Fitting a minibinder to a nuclease associated modular domain

How does a small helical protein grip a surface that offers so little to hold? This site is rich in alanine, glycine, serine and proline, with a few aromatic rings and charged groups among them. A binder has to cover shallow patches while accommodating the polar atoms around them.

The target is a nuclease associated modular domain-containing protein from metagenomes, possibly just one domain of it: MGKRLTPAQRERLPKSDFACPARALGAGSYPINDPARVASAKAYYRRKDTKKCKGGKLRICRRAKKFGMLKKDYPGSAGWRKWCK

The starting binder has 82 residues: MSKIIKYFDRKIKEVSNEPNSVLHLLFQIEDYYEETKDKKIKKEVRERMLEVYEKYKELVKNSSVEFYRELLKFFEEYLGLN

A model of the two together, with the target as the first chain:
């Protein structure tokens, strides 16, 4: 598992690895390239005081599904399924 | 002891000292905490969240990685520790 991405490392990620790809090089982009980052993106997206983008929630949810975080045998998945309806 | 608490206790014992792995476990516990309605289980799950938080804090308190330090603050607020 990797450490926090540097600005240079973010530049090398495809746009699909961001919940908010229009902000890919800046704050509020929410990288979703691994499960910990997907979880953090959801955590920030639930806050009233954080900036969101159109389609960001959907992109977080699609990636969480790919990582198996919505599966019944994953503890905490009920919350993912509820949030991602 | 409930099944989910046994599961988390096992995961806490097994988790590597790699910060991203500990952080992933911490979020998994937080997700379950948010969905649990049973007051007794919710309290016990929160105790495991605190335990993993303390492990995470020790691993990342001197880290140069801003993402890890930002999430340290996030969980401090979430757990009401500030």
């Amino acid at each position: 598992m990797g450490k926090r991405l540097t600005p240079a490392q973010r530049e090398r990620l495809p746009k699909s690895d961001f919940a908010c790809p229009a902000r890919a090089l800046g704050a509020g982009s929410y990288p979703i390239n691994d499960p910990a980052r997907v979880a953090s993106a959801k955590a920030y997206y639930r806050r009233k005081d954080t900036k969101k983008c159109k389609g960001g929630k959907l992109r977080i949810c699609r990636r969480a599904k790919k990582f198996g975080m919505l599966k019944k045998d994953y503890p905490g998945s009920a919350g993912w399924r509820k949030w991602c309806k | 002891m409930s099944k989910i608490i046994k599961y988390f206790d096992r995961k806490i014992k097994e988790v590597s000292n790699e910060p991203n792995s500990v952080l992933h476990l911490l979020f998994q516990i937080e997700d379950y905490y948010e969905e649990t309605k049973d007051k007794k289980i919710k309290k016990e799950v929160r105790e495991r969240m605190l335990e993993v938080y303390e492990k995470y804090k020790e691993l990342v308190k001197n880290s140069s990685v801003e993402f890890y330090r930002e999430l340290l603050k996030f969980f401090e607020e979430y757990l009401g520790l500030n």

Its second and fourth helices face the target's helical stretch from P35 to R46, while its first and second meet the region around the target's P75. All structures here are computed, and every binding outcome is judged from those models without measurement. Each mutant is compared with the parent sequence, the best design up to that point, and substitutions always refer to the binder.

What happens with Y7F, in the first helix, where the tyrosine rests against the target's P75? Predicted binding is essentially unchanged, and the parent sequence stays. Phenylalanine makes the same contact, suggesting that the hydroxyl adds little.

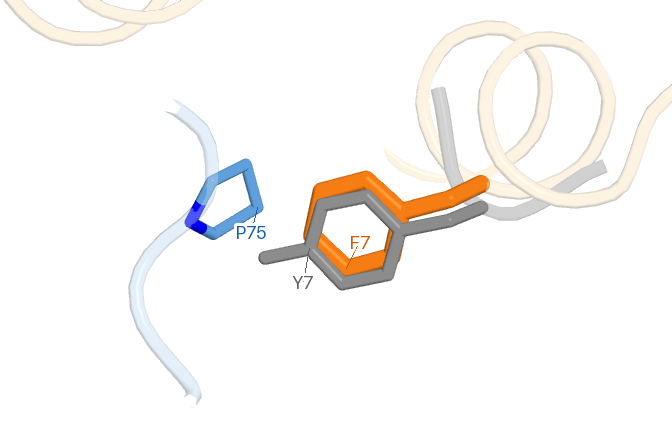
Y7F beside the target's P75, with the old side chain gray, the new one orange and target residues blue. Here and below, any dashes link polar atoms that lie close in one sampled model; the text goes by what most predictions agree on, which may be fewer bonds.

What about E30R+E66P? In the second helix, E30 forms a salt bridge with the target's R46, while E66, in the fourth, has no consistent partner. This mutant is a much better predicted binder and becomes the parent sequence. R30 only grazes the target's A43, and P66 meets its K3. Binder H24 takes over from L23 against the target's A36, E35 hydrogen bonds to the backbone of target G76, and F67 reaches target Y44. The binder may be seating itself differently, but the contacts do not clearly explain the gain, and neither substitution can be credited alone.

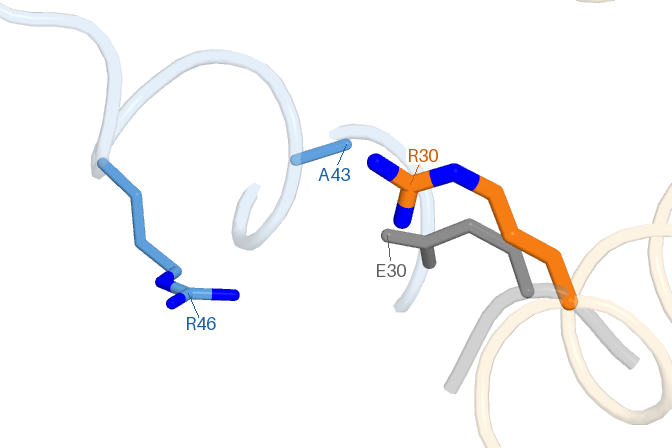
E30R with the target's A43 and R46.

How does Q28P+Y68D fare? Binder Q28, in the second helix, lies against the target's Y74 and hydrogen bonds to the backbone of its P75, while Y68, in the fourth, brushes target D34 and R37. The pair is predicted to weaken binding greatly, and no reliable complex emerges. Proline cannot supply that hydrogen bond and tends to disrupt a helix, though the aspartate may share the blame.

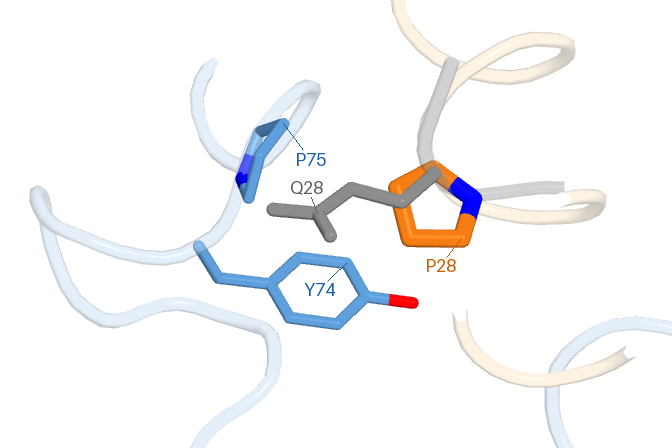
Q28P with the target's Y74 and P75.

What does F8M+S64E do, given that the binder's F8 only skims the target's P75 and its loop residue S64 has no regular partner? The predicted effect is strongly negative, leaving the binder's placement uncertain. Such sparse contacts do not explain it. Perhaps one of these residues supports the binder's own fold.

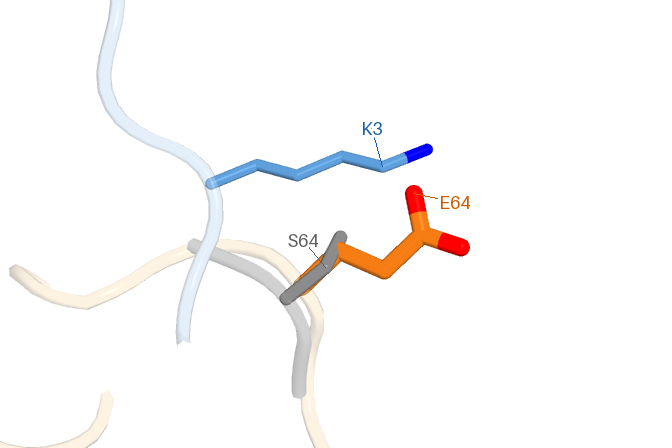
S64E near the target's K3, with the mutant overlaid on the parent's pose.

Now take F27Q+F67M: what follows when both rings are replaced? From the second helix, F27 covers the target's A39 and S40, and from the fourth, F67 touches its S40 and Y44. The mutant is a far poorer predicted binder, with no dependable docking. Flexible chains probably cover these small residues less well than flat rings, but the two effects cannot be separated.

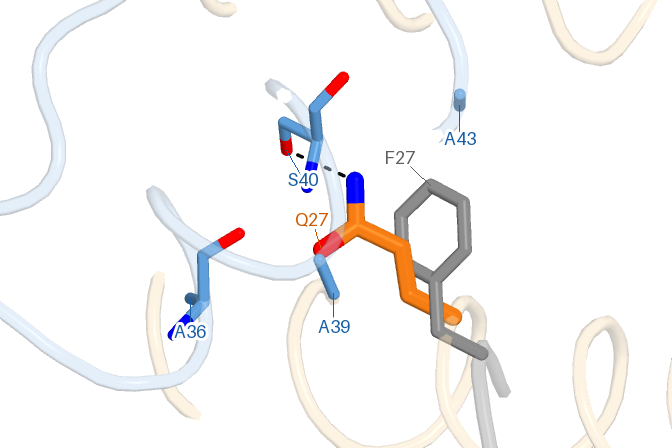
F27Q with the target's A36, A39, S40 and A43.

And F27I alone, which sets a different hydrophobic group over the target's A39 and S40? It is predicted to be severely damaging, and the model finds no convincing arrangement. Hydrophobicity appears insufficient here. A short, branched side chain probably lacks the ring's reach and breadth.

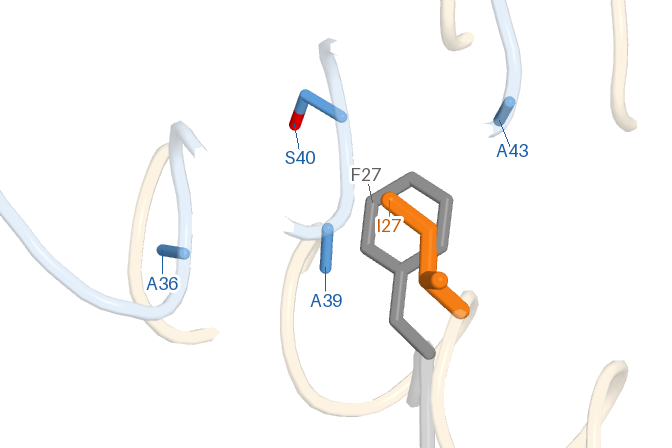
F27I with the target's A36, A39, S40 and A43.

What of Q28N+L71T? Binder Q28 contacts the target's Y74 and P75 backbone, and L71, in the fourth helix, leans on target S40 and Y44. Predicted binding weakens sharply, and the complex is left unresolved. Asparagine keeps the amide but may fall short of the backbone, while threonine offers less nonpolar surface than leucine. Either could be responsible.

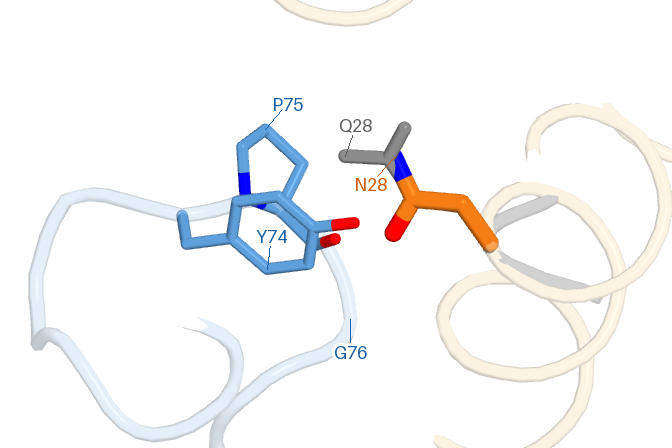
Q28N near the target's Y74, P75 and G76, with the mutant overlaid on the parent's pose.

How does the interface respond to N20V+F74R? In the binder's second helix, N20 hydrogen bonds to the target's D34, and in its fourth, F74 sits against target A43 and Y44. The predicted effect is heavily negative, with no trustworthy binding geometry. Valine's side chain cannot hydrogen bond, and arginine brings charge to a largely nonpolar contact, so both are plausible causes.

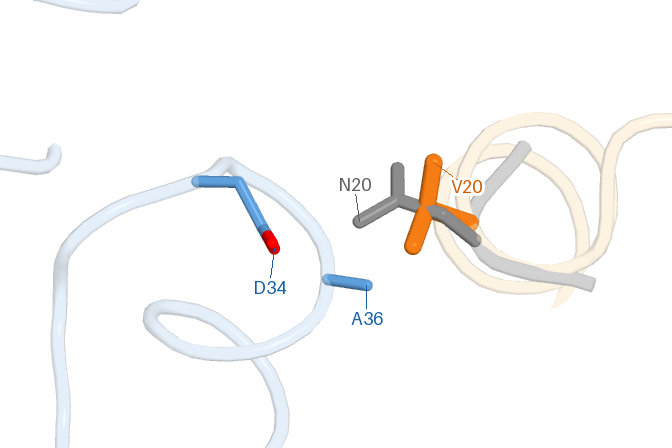
N20V near the target's D34 and A36, with the mutant overlaid on the parent's pose.

What would you expect of H24F? This second-helix histidine touches the target's P35 and A36 and hydrogen bonds to its Y74. The substitution is predicted to strengthen binding, and the mutant becomes the parent sequence. Phenylalanine gives up the hydrogen bond but nestles among target P35, A36, M69 and Y74, a hydrophobic cluster that probably prefers a nonpolar ring. Elsewhere, binder E34 forms a salt bridge with target R46, and E70 displaces F67 as a partner of target Y44, while L71 leaves target S40.

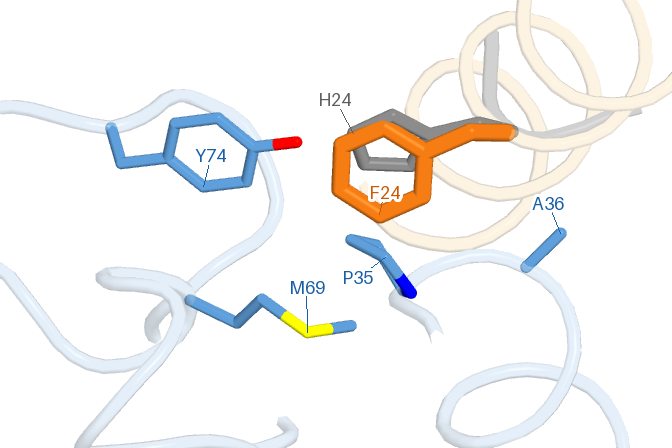
H24F with the target's P35, A36, M69 and Y74.

What comes of F67W+F74Y, where the binder's F67 now lies on the target's R37 and S40, and its F74 on target A43 and Y44? The pair is predicted to be tolerated without benefit, so the parent sequence stands. W67 extends to target G2 and A36 and hydrogen bonds to S40, while the new tyrosine keeps the old contacts. However, a hydrogen bond from binder E70 to target Y44 disappears, so gains and losses may cancel.

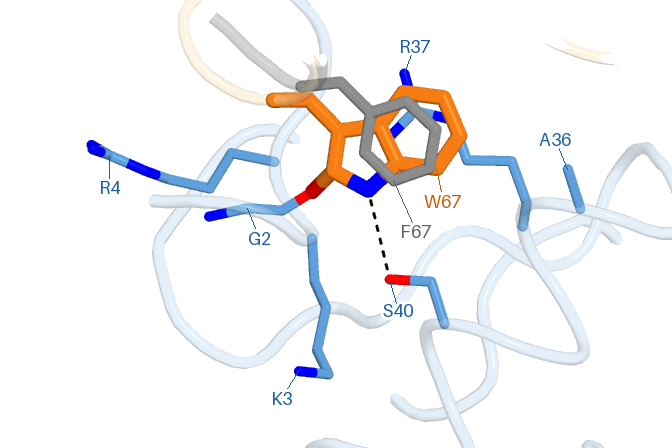
F67W with the target's G2, K3, R4, A36, R37 and S40.

What does the charge reversal E58K do in the third helix, where the glutamate has no lasting contact with the target? The predicted effect is neutral, and the substitution is not kept. Lysine also stays clear of the target. Binder N20 loses its hydrogen bond to target D34, hinting that this bond is dispensable.

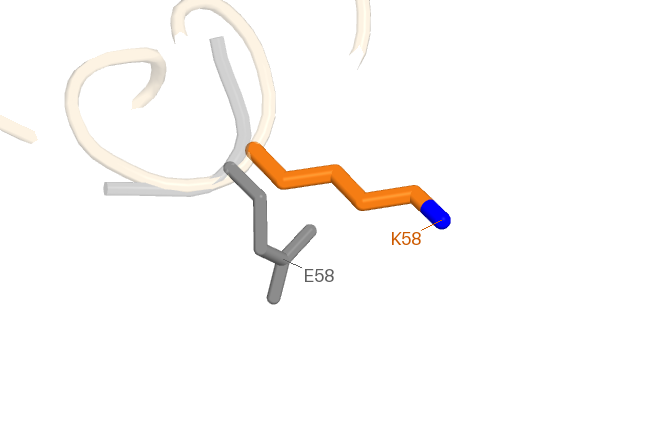
E58K, with no target residue near enough to be drawn.

How about E70M, at a fourth-helix glutamate that both rests on the target's Y44 and hydrogen bonds to it? This mutant is a much poorer predicted binder. Methionine still touches the tyrosine, and binder L71 regains target S40, but the hydrogen bond is gone. Nonpolar contact seems an inadequate replacement for the carboxylate, whose charge may also suit this basic target.

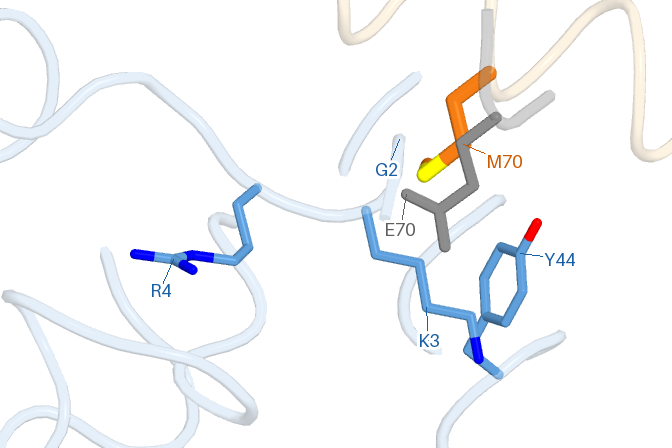
E70M with the target's G2, K3, R4 and Y44.

Where does Y7I+E35Y lead? Binder Y7 lies against the target's P75, and E35, in the second helix, against its G76 and A78. The combination is predicted to weaken binding substantially. I7 hardly reaches the proline, although binder F8 moves in, and Y35 retains only target A78. The hydrogen bonds from binder Q28 and E70 vanish too, suggesting a wider shift that cannot be assigned to either substitution.

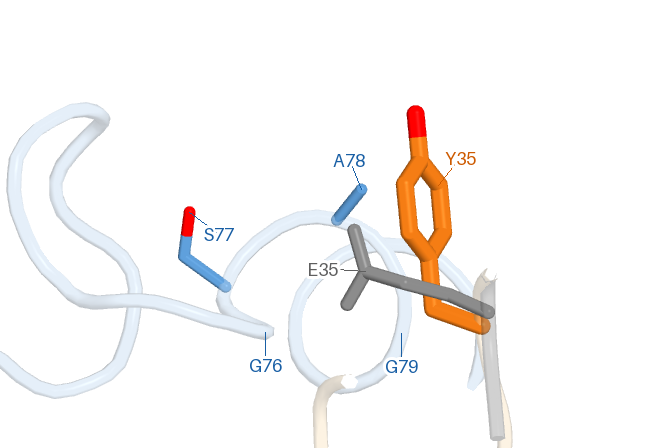
E35Y with the target's G76, S77, A78 and G79.

What is the result of R30Y+L71E, when binder R30 sits near the like charge of the target's R46 and L71 touches target Y44? The pair is predicted to be very damaging. Y30 settles against target A43, E71 hydrogen bonds to target S40, and F8 meets target P75, but the Q28 and E70 hydrogen bonds are lost, as is binder D31's contact with target G76. Any relief from charge repulsion is apparently outweighed, perhaps by a carboxylate occupying a nonpolar position.

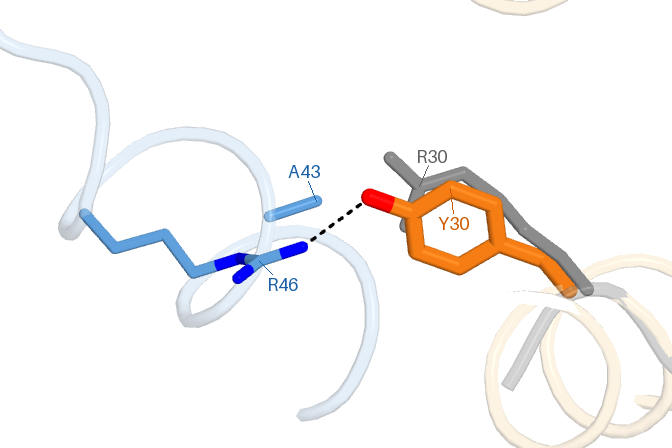
R30Y with the target's A43 and R46.

And F67G+E70K, which alters the ring over the target's R37 and S40 and the glutamate bonded to its Y44? The predicted effect is strongly negative. Glycine makes no sustained contact, and lysine touches the tyrosine without hydrogen bonding, though binder F27 gains target A43. Lost coverage, a looser helix and added positive charge could all contribute.

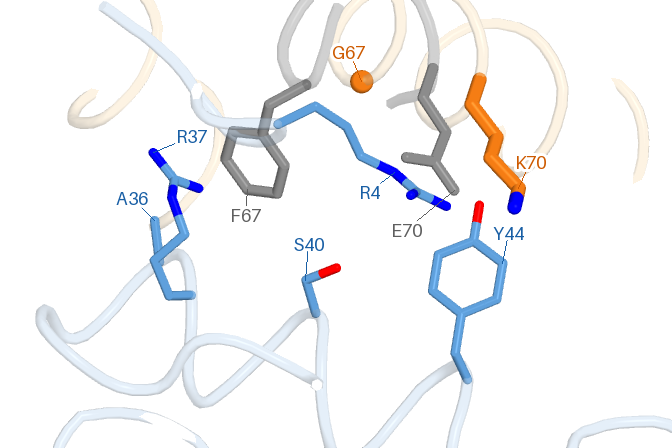
F67G+E70K with the target's R4, A36, R37, S40 and Y44.

What happens with Y32T+E70Y? In the second helix, Y32 covers the target's P75 and G76, while E70 holds target Y44. Predicted binding is far weaker. T32 hydrogen bonds to the backbone of target G76 but leaves the proline, and Y70 abandons Y44 for the target's M1. This fits a need for glutamate at 70, though the missing ring at 32 may matter too.

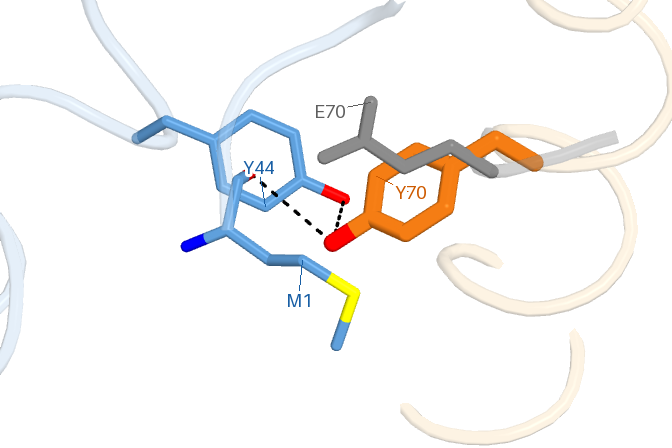
E70Y with the target's M1 and Y44.

What about E34Y, at the second-helix glutamate paired with the target's R46? It is predicted to weaken binding, though less drastically than the other losses. Tyrosine finds no stable partner, binder R30 moves away from R46, and Y32 loses target G76. The missing salt bridge is the likeliest cause.

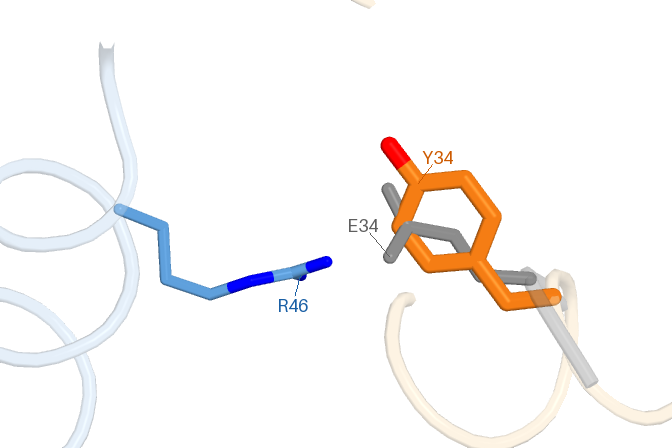
E34Y with the target's R46.

The best design is therefore E30R+E66P+H24F, a far better predicted binder than the start, with a confidently modelled interface: MSKIIKYFDRKIKEVSNEPNSVLFLLFQIRDYYEETKDKKIKKEVRERMLEVYEKYKELVKNSSVPFYRELLKFFEEYLGLN

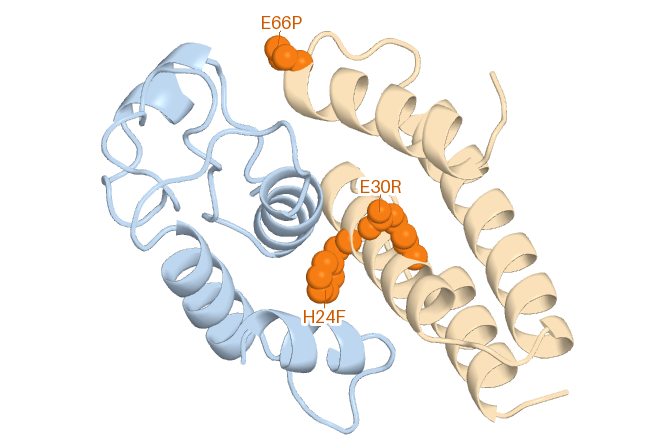
The final complex, with the target pale blue, the binder pale orange and side chains that differ from the start as orange spheres.

So what does this target want? The predictions favor phenylalanine at binder position 24, among the target's P35, A36, M69 and Y74, and at 27, over its A39 and S40. They also favor glutamate at 70, hydrogen bonded to target Y44, and at 34, paired with target R46. R30 and P66 are supported only as a pair.

Evidence from combined substitutions suggests keeping aromatic rings at binder positions 7, 32, 67 and 74, leucine at 71, and glutamine at 28 to reach the target's P75 backbone. Avoid proline at 28, branched or polar replacements for the ring at 27, and uncharged replacements for the glutamates at 34 and 70. Be cautious, too, with residues that scarcely meet the target, since changing F8 and S64 together is predicted to be very costly.